# Notes on a helical binder for a syntaxin N-terminal domain

The target was the Syntaxin 6/10/61 N-terminal domain-containing protein from Eurotiomycetidae. Syntaxins are SNARE proteins, which take part in membrane fusion. The site posed a mixed chemical problem: greasy side chains sat beside a run of acidic ones, with basic residues farther along. A binder therefore had to bury hydrophobic surface without leaving charges poorly matched.

Every structure and every effect on binding described here was computed by a prediction model; none was measured in a laboratory.

Target sequence: MEANGDPFLQVQADILSTLNTTRPLFSSYQRIRSLATSPTNPELLQAREELESTLQELSTDLEDLVSSVRVVENDPYRYGIELDEVERRRRLVEDVGREIEGMREELQKTVASNIGAGAAPPNSATRRLC

Starting binder sequence: MDRIIIILHLFLLLLLIFRRLRKIFRRLAAAGSDEEEIQIIAEMMQIVKAVKSAFKEEMEEELEEEEEEEEE

Here is the predicted structure of the unmutated complex.
Amino acid sequence: MEANGDPFLQVQADILSTLNTTRPLFSSYQRIRSLATSPTNPELLQAREELESTLQELSTDLEDLVSSVRVVENDPYRYGIELDEVERRRRLVEDVGREIEGMREELQKTVASNIGAGAAPPNSATRRLC
Amino acid sequence: MDRIIIILHLFLLLLLIFRRLRKIFRRLAAAGSDEEEIQIIAEMMQIVKAVKSAFKEEMEEELEEEEEEEEE
Repeated sequence: MEANGDPFLQVQADILSTLNTTRPLFSSYQRIRSLATSPTNPELLQAREELESTLQELSTDLEDLVSSVRVVENDPYRYGIELDEVERRRRLVEDVGREIEGMREELQKTVASNIGAGAAPPNSATRRLC
Repeated sequence: MDRIIIILHLFLLLLLIFRRLRKIFRRLAAAGSDEEEIQIIAEMMQIVKAVKSAFKEEMEEELEEEEEEEEE
């Protein structure tokens, strides 16, 4: 309940909340890309632009959070933070960073120009995963 | 509390308020009714009040510690 006592946890929750809203946008982008027949498809361009903006902001804010982790890692005893918590913070920022970069890499991919090669989306490609 | 710890906490609180204010501003720009705008402004005031209170607590704790050290 009282995450307010540690500013790191408050920033963490806020960044994770943004990531949670970004994931469905990313899924929508992937669906639009798989259905688009032209790299200039208006839905594709709009979805890409929205994601690029959101991911850039997340990446910048994450860098600030990473900086706070590095400060604590250099002298955990001085900050009174247990080593388990320091490792948890490091793992968190690395996991979030990996997800953001994975999404940004997918945004660099262009529409497949081979109309008809994926006319019937394969079932194995649907990740309705979990 | 060490002064560097206070600075680290203030940095994180500033990051938090900036992120929340950016979200509030976008929602206000997209608001479609006066009722929606009033609600968004009320939410903004609560965020600022909470962050201001957290900043005040950090500053007062630092000042109290320094005054106690000098009283000897």

The starting minibinder relied mainly on its first helix. Its Leu12 lay against the target's Pro7, Phe8, Val11 and Ser68, while its Arg19, Arg20, Arg22, Lys23 and Arg26 faced the target's Asp14, Glu57 and Asp61.

## Leu16His and Arg19Ile

This variant combined Leu16His and Arg19Ile, both on the first helix, and the pair was computed to be plainly favorable. Leu16 had rested against the target's Gln10, Val11 and Asp14; His16 kept Gln10 and Asp14 and added a hydrogen bond to Asp14. Arg19 had formed salt bridges with the target's Asp14 and Asp61, whereas Ile19 only made packing contact with them. A polar histidine probably suited Asp14 better than leucine did, but the contacts did not explain why losing Arg19's charge was tolerated. Both swaps were carried forward.

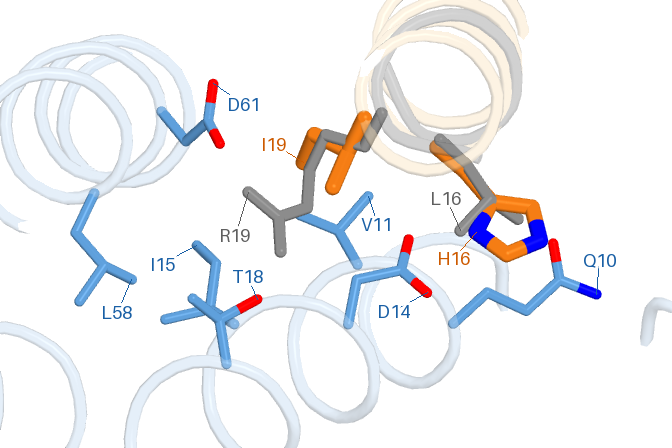
Close-up of Arg19Ile and Leu16His, with the old side chains gray, the new ones orange and the target's residues, including Asp14 and Asp61, blue. These views use one predicted model apiece and draw its polar contacts as dashes; the description keeps to bonds found in a majority of the models.

## Ile4Val, Leu12Ile and Arg22Phe

Ile4Val, Leu12Ile and Arg22Phe came together on the first helix, and the combination was predicted to be severely harmful. In the best design so far, Ile4 touched the target's Arg78 and Tyr79, Leu12 filled the greasy patch around Pro7 and Phe8, and Arg22 paired with Glu57 and Asp61. The model found no dependable placement for the variant, so its new contacts could not be read. Replacing Arg22 with an uncharged phenylalanine beside two acids may have contributed, but the swaps were not separated. The best design stayed as it was.

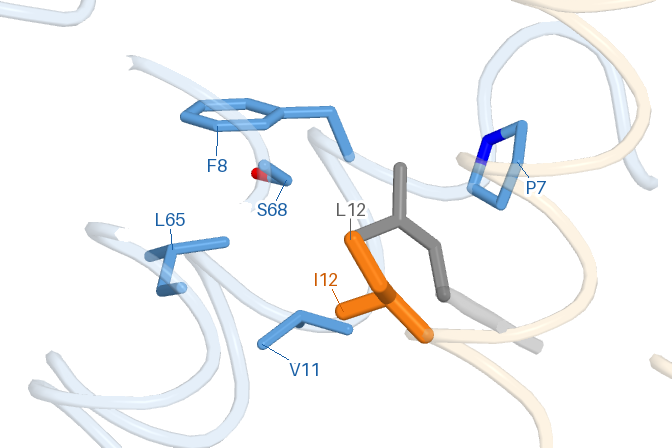
Close-up of Leu12Ile, laid onto the earlier design's pose, near the target's Pro7, Phe8, Val11, Leu65 and Ser68.

## Arg22Glu and Lys23Ala

Two neighboring basic residues were changed here, through Arg22Glu and Lys23Ala. The result was computed to be strongly unfavorable. Arg22 had bridged to the target's Glu57 and Asp61, and Lys23 had hydrogen-bonded to Thr18 and to the backbone of Asp14. Once again the variant had no trustworthy pose to examine. Losing positive charge at both positions, next to an acidic surface, was a plausible cause, though neither swap could be blamed alone. Neither was kept.

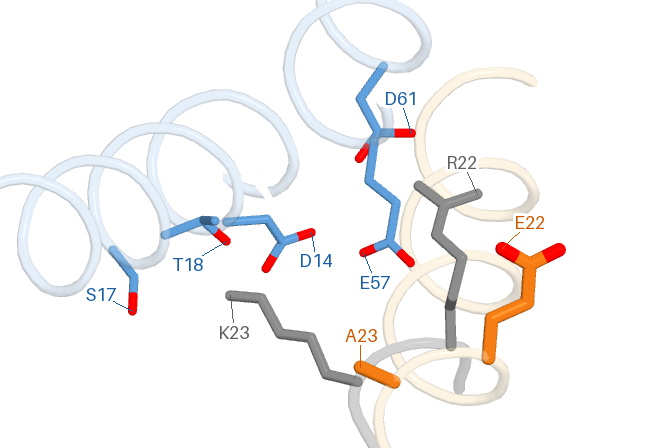
Close-up of Arg22Glu and Lys23Ala, laid onto the earlier design's pose, near the target's Asp14, Thr18, Glu57 and Asp61.

## Arg20Glu, Arg22Thr and Ala54Arg

Arg20Glu and Arg22Thr altered the first helix, while Ala54Arg altered the second; as a set they were predicted to be very harmful. Arg20 had lain against the target's Asp14, and Arg22 had bridged to Glu57 and Asp61. Ala54 had no steady contact with the target. The variant's placement was too uncertain to show what replaced those contacts. Putting Glu20 near Asp14 would be expected to bring like charges together, which may have hurt. The best design was unchanged.

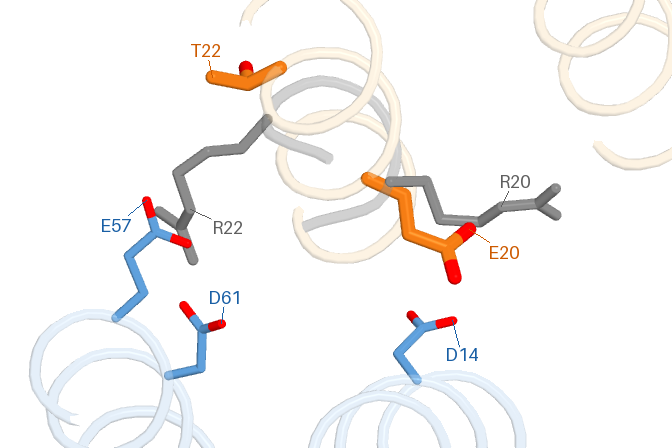
Close-up of Arg22Thr and Arg20Glu, laid onto the earlier design's pose, near the target's Asp14, Glu57 and Asp61.

## Arg22Asn and Ala54Thr

With Arg22Asn on the first helix and Ala54Thr on the second, the variant was computed to be heavily unfavorable. Arg22 had packed against the target's Glu57 and formed salt bridges with Glu57 and Asp61, whereas Ala54 had made no steady contact. No reliable pose emerged for the new pair. Asparagine is shorter and uncharged, so it could not replace those salt bridges; that loss may have mattered in this background, although Ala54Thr came with it. Neither swap was carried forward.

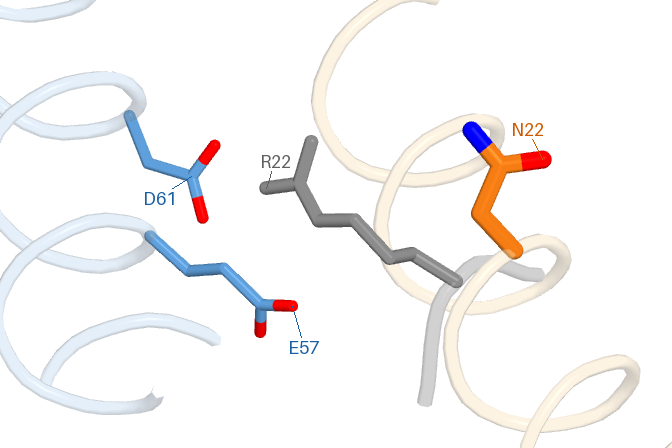
Close-up of Arg22Asn, laid onto the earlier design's pose, near the target's Glu57 and Asp61.

## Ile4Val, Leu15Asn and Arg20Lys

Ile4Val, Leu15Asn and Arg20Lys all fell on the first helix, and together they were predicted to be severely harmful. Leu15 had sat against the target's Val11 and Asp64, Ile4 against Arg78 and Tyr79, and Arg20 against Asp14. The model could not place the variant with confidence. Ile4Val and Arg20Lys preserved the general character of their side chains, so the polar Leu15Asn beside Val11 was the likelier problem, but this was not isolated. The best design so far remained in place.

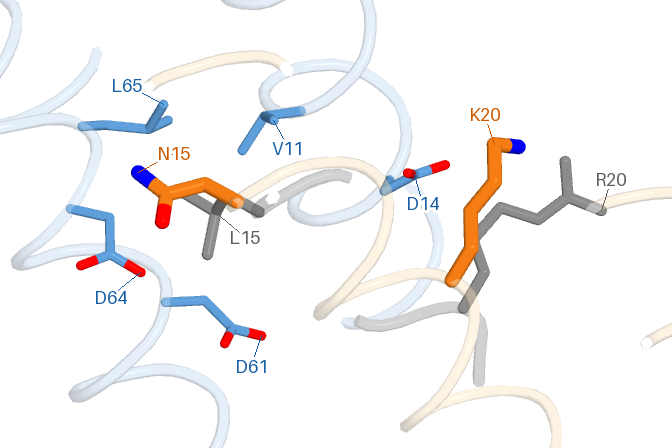
Close-up of Leu15Asn and Arg20Lys near the target's Val11, Asp14, Asp61, Asp64 and Leu65.

## Leu8Tyr, Leu12Glu and Arg26Ile

This variant joined Leu8Tyr, Leu12Glu and Arg26Ile, a set computed to be strongly unfavorable. Leu8 had contacted the target's Ser68 and Tyr79, Leu12 had covered Pro7, Phe8, Val11 and Ser68, and Arg26 had bridged to Glu57. With no dependable pose, the replacements' contacts stayed unknown. A charged glutamate was a poor match for the greasy patch under position 12, which may explain much of the loss, though three swaps had changed at once. All three were dropped.

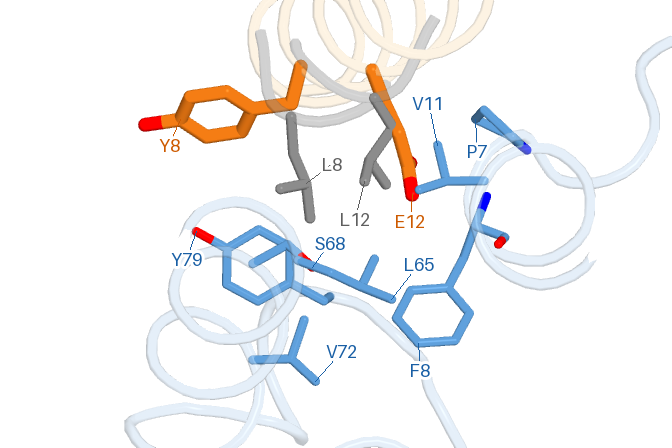
Close-up of Leu12Glu and Leu8Tyr, laid onto the earlier design's pose, near the target's Pro7, Phe8, Val11, Ser68 and Tyr79.

## Leu10Ile, Glu36Arg and Leu63Asp

Leu10Ile sat on the first helix, with Glu36Arg and Leu63Asp on the second; the trio was predicted to be very helpful. Positions 10 and 36 had no steady target contact before or after. Leu63 had none either, but Asp63 formed a salt bridge with the target's Arg70, a hydrogen bond to Asn74 and packing contacts with Val71 and Asn74. Elsewhere, the binder's Lys52 and Lys56 gained salt bridges with the target's Asp64. An acidic side chain plausibly suited the basic Arg70, but the gain belonged to the set. All three swaps were carried forward.

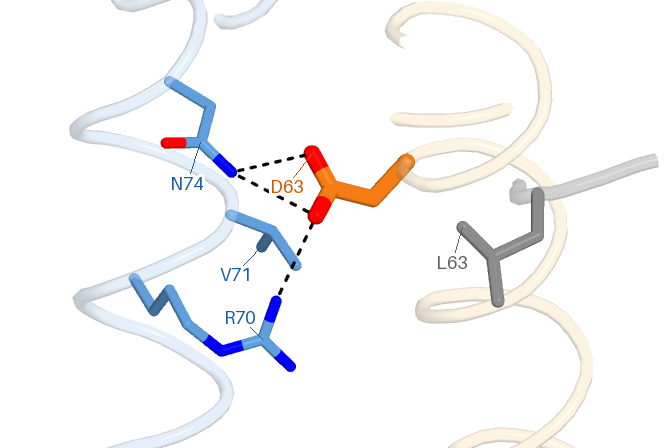
Close-up of Leu63Asp, with the old binder laid onto the new pose, near the target's Arg70, Val71 and Asn74.

## Glu62Arg, Glu66Met and Glu67Tyr

Three acidic residues of the second helix changed in this variant: Glu62Arg, Glu66Met and Glu67Tyr. The set was predicted to be harmless, with no real gain. Glu62 and Glu66 had both bridged to the target's Arg78, and both bridges disappeared. Met66 still rested against Asp75 and Arg78, however, and Tyr67 packed against Asn74, where Glu67 had made only faint contact. The added packing may have offset the lost charge pairs. The best design was kept.

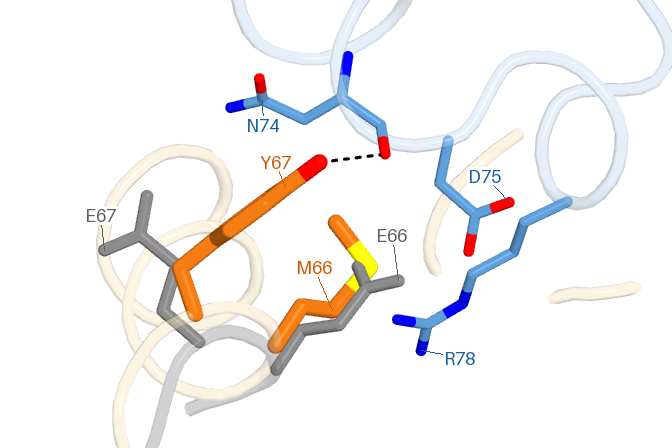
Close-up of Glu66Met and Glu67Tyr near the target's Asn74, Asp75 and Arg78.

## Arg22Glu and Glu67Met

Arg22Glu returned, this time with Glu67Met on the second helix, and the pair was computed to be neither favorable nor unfavorable. Glu22 lost the salt bridges to the target's Glu57 and Asp61 and left like charges close together. Met67 gained packing against Asn74, and the binder's Arg26 gained contacts with Ser53 and Thr54. These gains may have balanced the poor charge match. Arg22's charge therefore did not look indispensable in this background. Neither swap was adopted.

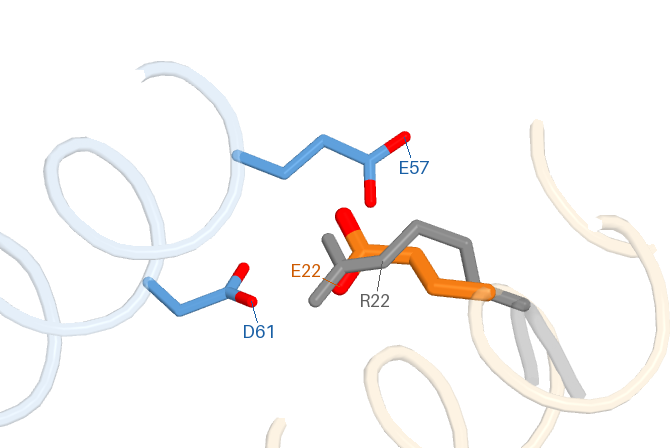
Close-up of Arg22Glu near the target's Glu57 and Asp61.

## Ile4Leu, Arg22Gln and Glu67Met

Harmless was the prediction for Ile4Leu, Arg22Gln and Glu67Met in combination. Leu4 kept the target's Arg78 and Tyr79 and also reached Val71. Gln22 gave up both salt bridges but still lay against Glu57, while Met67 packed against Asn74. Leucine and isoleucine are similarly greasy, which fits the easy exchange at position 4. The best design so far did not change.

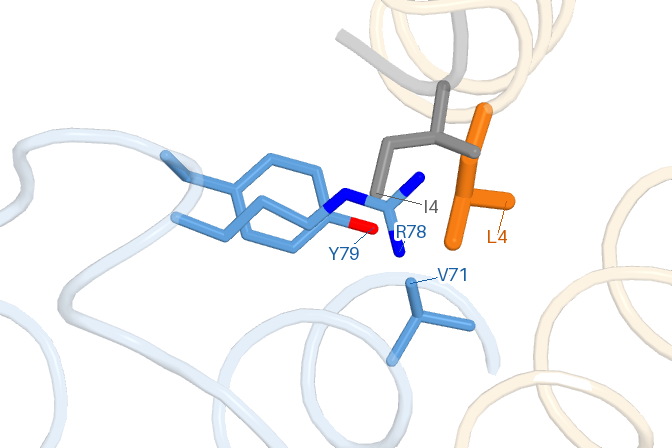
Close-up of Ile4Leu near the target's Val71, Arg78 and Tyr79.

## Phe25His and Ser33Ala

Phe25His on the first helix and Ser33Ala in the loop were together computed to leave binding essentially unchanged. Neither position had steady target contact before or after the swaps. The binder's Glu66 gained packing against the target's Arg78, with no visible benefit. The lack of direct contact probably explains the flat result. The swaps were not carried forward.

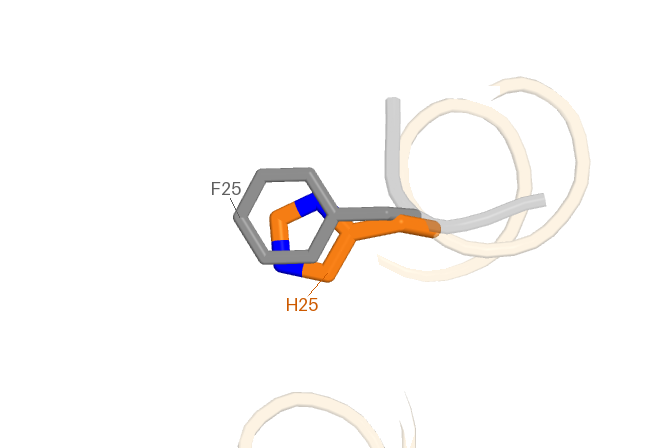
Close-up of Phe25His, with no target residue close enough to be drawn.

## Arg22Glu and Glu69Ala

Arg22Glu was next paired with Glu69Ala, near the end of the second helix, and the variant was predicted to be harmless. Glu22 again sat close to the target's Glu57 and Asp61 without a salt bridge. Position 69 had no steady contact in either form. The binder's Leu15 gained packing against the target's Leu65, and Arg26 against Thr54, which may have compensated for the like charges. The best design stood.

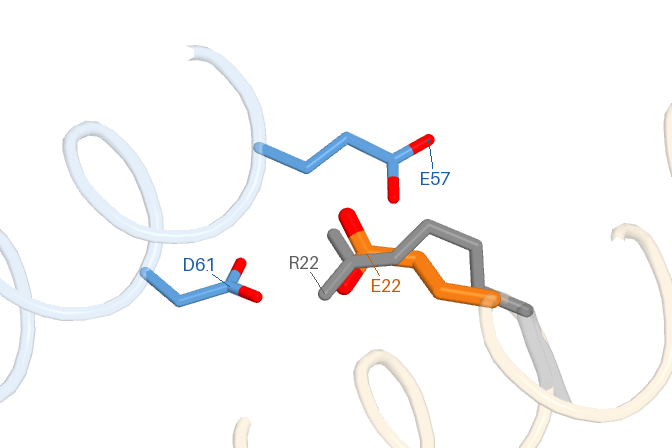
Close-up of Arg22Glu near the target's Glu57 and Asp61.

## Leu8Met, Arg26Leu and Asp63Asn

Leu8Met, Arg26Leu and Asp63Asn made up this variant, computed to be about neutral. Met8 kept the target's Ser68 and Tyr79 and added Val71 and Val72. Leu26 lost the salt bridge with Glu57. Asn63 lost the one with Arg70 but retained its hydrogen bond to Asn74 and its packing. Polarity at position 63 may thus have mattered more than full charge, although Met8's extra contacts could have masked a cost. None of the swaps was kept.

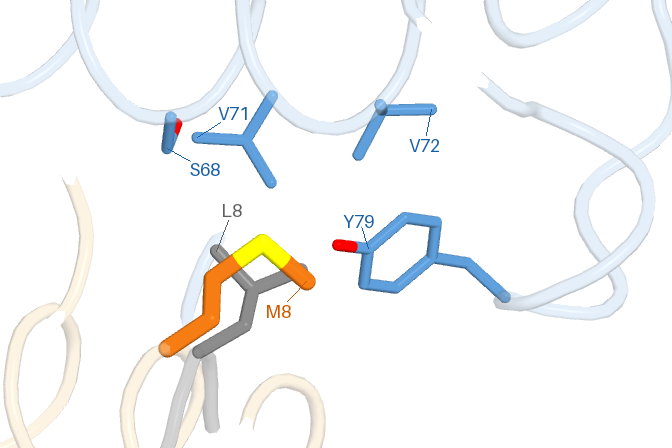
Close-up of Leu8Met near the target's Ser68, Val71, Val72 and Tyr79.

## Leu12Tyr, Lys52Arg and Glu60Asn

Leu12Tyr changed the first helix, and Lys52Arg and Glu60Asn the second; the set was predicted to be plainly harmful. Tyr12 kept the target's Pro7, Phe8 and Ser68, and added packing against Leu65 and hydrogen bonds to Ser68 and Arg89. Arg52 preserved the salt bridge with Asp64. Asn60 lost a hydrogen bond to Ser67 and a salt bridge with Arg70. The contacts did not settle which change did the damage. The best design was retained.

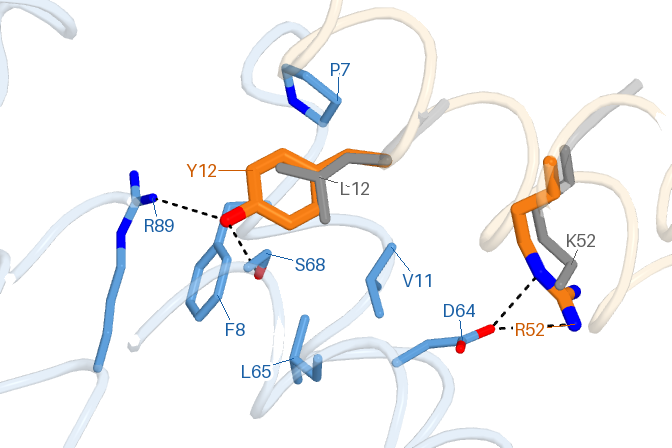
Close-up of Leu12Tyr and Lys52Arg near the target's Pro7, Phe8, Asp64, Leu65, Ser68 and Arg89.

## Ile5Pro, Phe11Tyr and Glu60Leu

For Ile5Pro, Phe11Tyr and Glu60Leu, the combined effect was computed to be negligible. Pro5 still met the target's Tyr79. Tyr11 kept Phe11's contact with Asp64, then added Ser68 and a hydrogen bond to the backbone of Asp64. Leu60 lost Glu60's polar contacts with Ser67 and Arg70, leaving only a light touch on Val71. Keeping an aromatic ring at position 11 probably helped preserve the interface. No swap was carried forward.

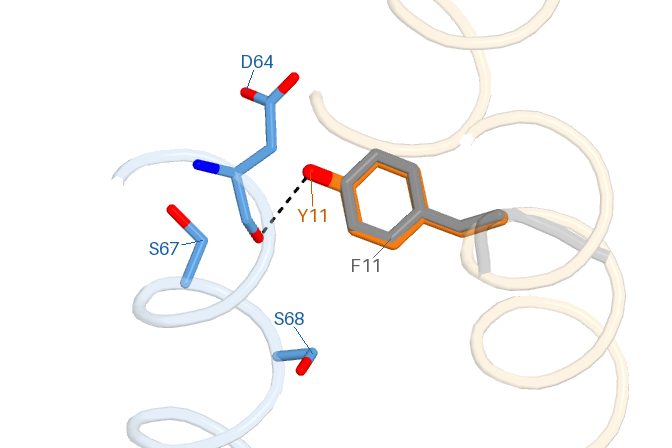
Close-up of Phe11Tyr near the target's Asp64, Ser67 and Ser68.

## Leu12Thr, Arg22Glu and Lys56Gly

Leu12Thr and Arg22Glu on the first helix joined Lys56Gly on the second, and the variant was predicted to be severely harmful. Leu12 had covered the target's Pro7, Phe8 and Ser68, Arg22 had paired with Glu57 and Asp61, and Lys56 had bridged to Asp64. No firm pose was available afterward. Because Arg22Glu had been tolerated in two other pairings, the smaller, more polar Thr12 and the loss of Lys56's charge were stronger suspects, still unseparated. The best design was unchanged.

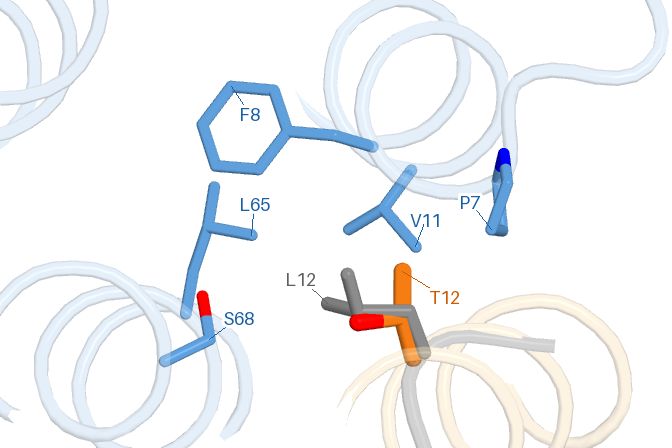
Close-up of Leu12Thr, laid onto the earlier design's pose, near the target's Pro7, Phe8, Val11, Leu65 and Ser68.

## Phe11Thr and Glu66Asn

Phe11Thr and Glu66Asn, one on each helix, were together computed to be strongly unfavorable. Phe11 had packed against the target's Asp64; Thr11 made no steady contact. Glu66 had bridged to Arg78, while Asn66 left only a weak contact there. Salt bridges from the binder's Asp2 to Arg78 and Glu60 to Arg70 also vanished. Losing the large aromatic at position 11 was a likely contributor, since Glu66Met had been tolerated in another set. Neither swap was kept.

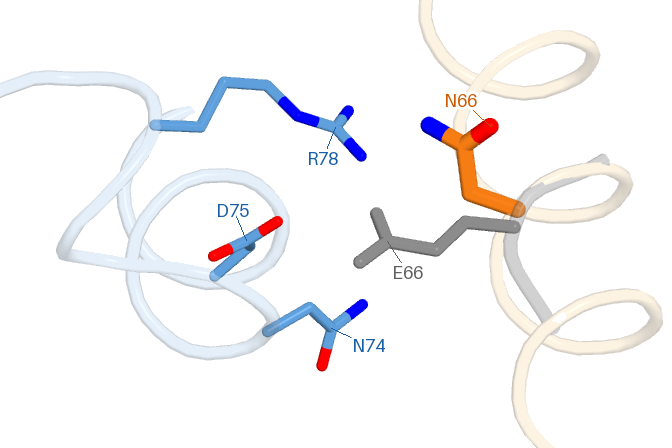
Close-up of Glu66Asn near the target's Asn74, Asp75 and Arg78.

## The design that remained

The best overall was the variant that added Leu10Ile, Glu36Arg and Leu63Asp to the earlier Leu16His and Arg19Ile. It was predicted to be far better than the starting design.

Final binder sequence: MDRIIIILHIFLLLLHIFIRLRKIFRRLAAAGSDEREIQIIAEMMQIVKAVKSAFKEEMEEEDEEEEEEEEE

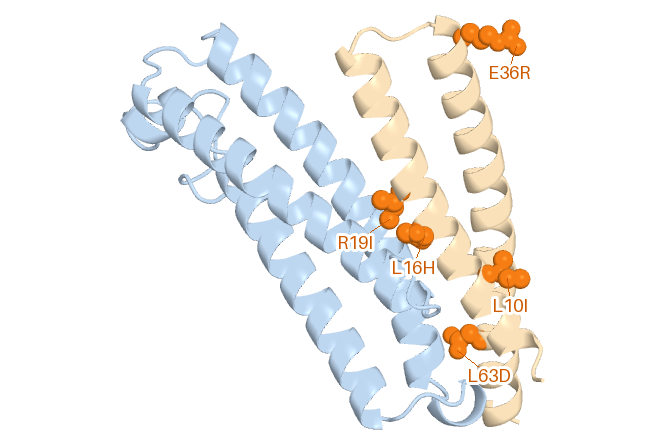
The whole final complex, with the target pale blue, the binder pale orange and the side chains that differ from the start shown as orange spheres.

## What this target wants from a binder

The predictions favored a greasy first helix. Position 12 was the most sensitive: isoleucine, glutamate, threonine and tyrosine all appeared in losing variants, so leucine is the safest choice against the target's Pro7 and Phe8, though none of those swaps was tested alone. Position 11 favored a large aromatic, with tyrosine tolerated and threonine suspect. Position 15 probably wants a hydrophobic side chain. Positions 4 and 8 accepted leucine and methionine, respectively.

Around the target's acidic residues, His16 with Ile19 was favored as a pair. Lys52 and Lys56 offered positive charge to Asp64, and arginine could stand in at 52. Arg22 matched Glu57 and Asp61 well on paper, yet glutamate or glutamine there was tolerated in some later sets, so its charge looked useful rather than essential.

On the second helix, position 63 favored a polar side chain facing Arg70 and Asn74, with aspartate or asparagine acceptable. Glu60, Glu62 and Glu66 suited the basic residues, but each could be replaced in some combinations. The main things to avoid are polar or charged swaps at position 12, loss of the aromatic at 11, and stripping several basic residues from the acidic side at once.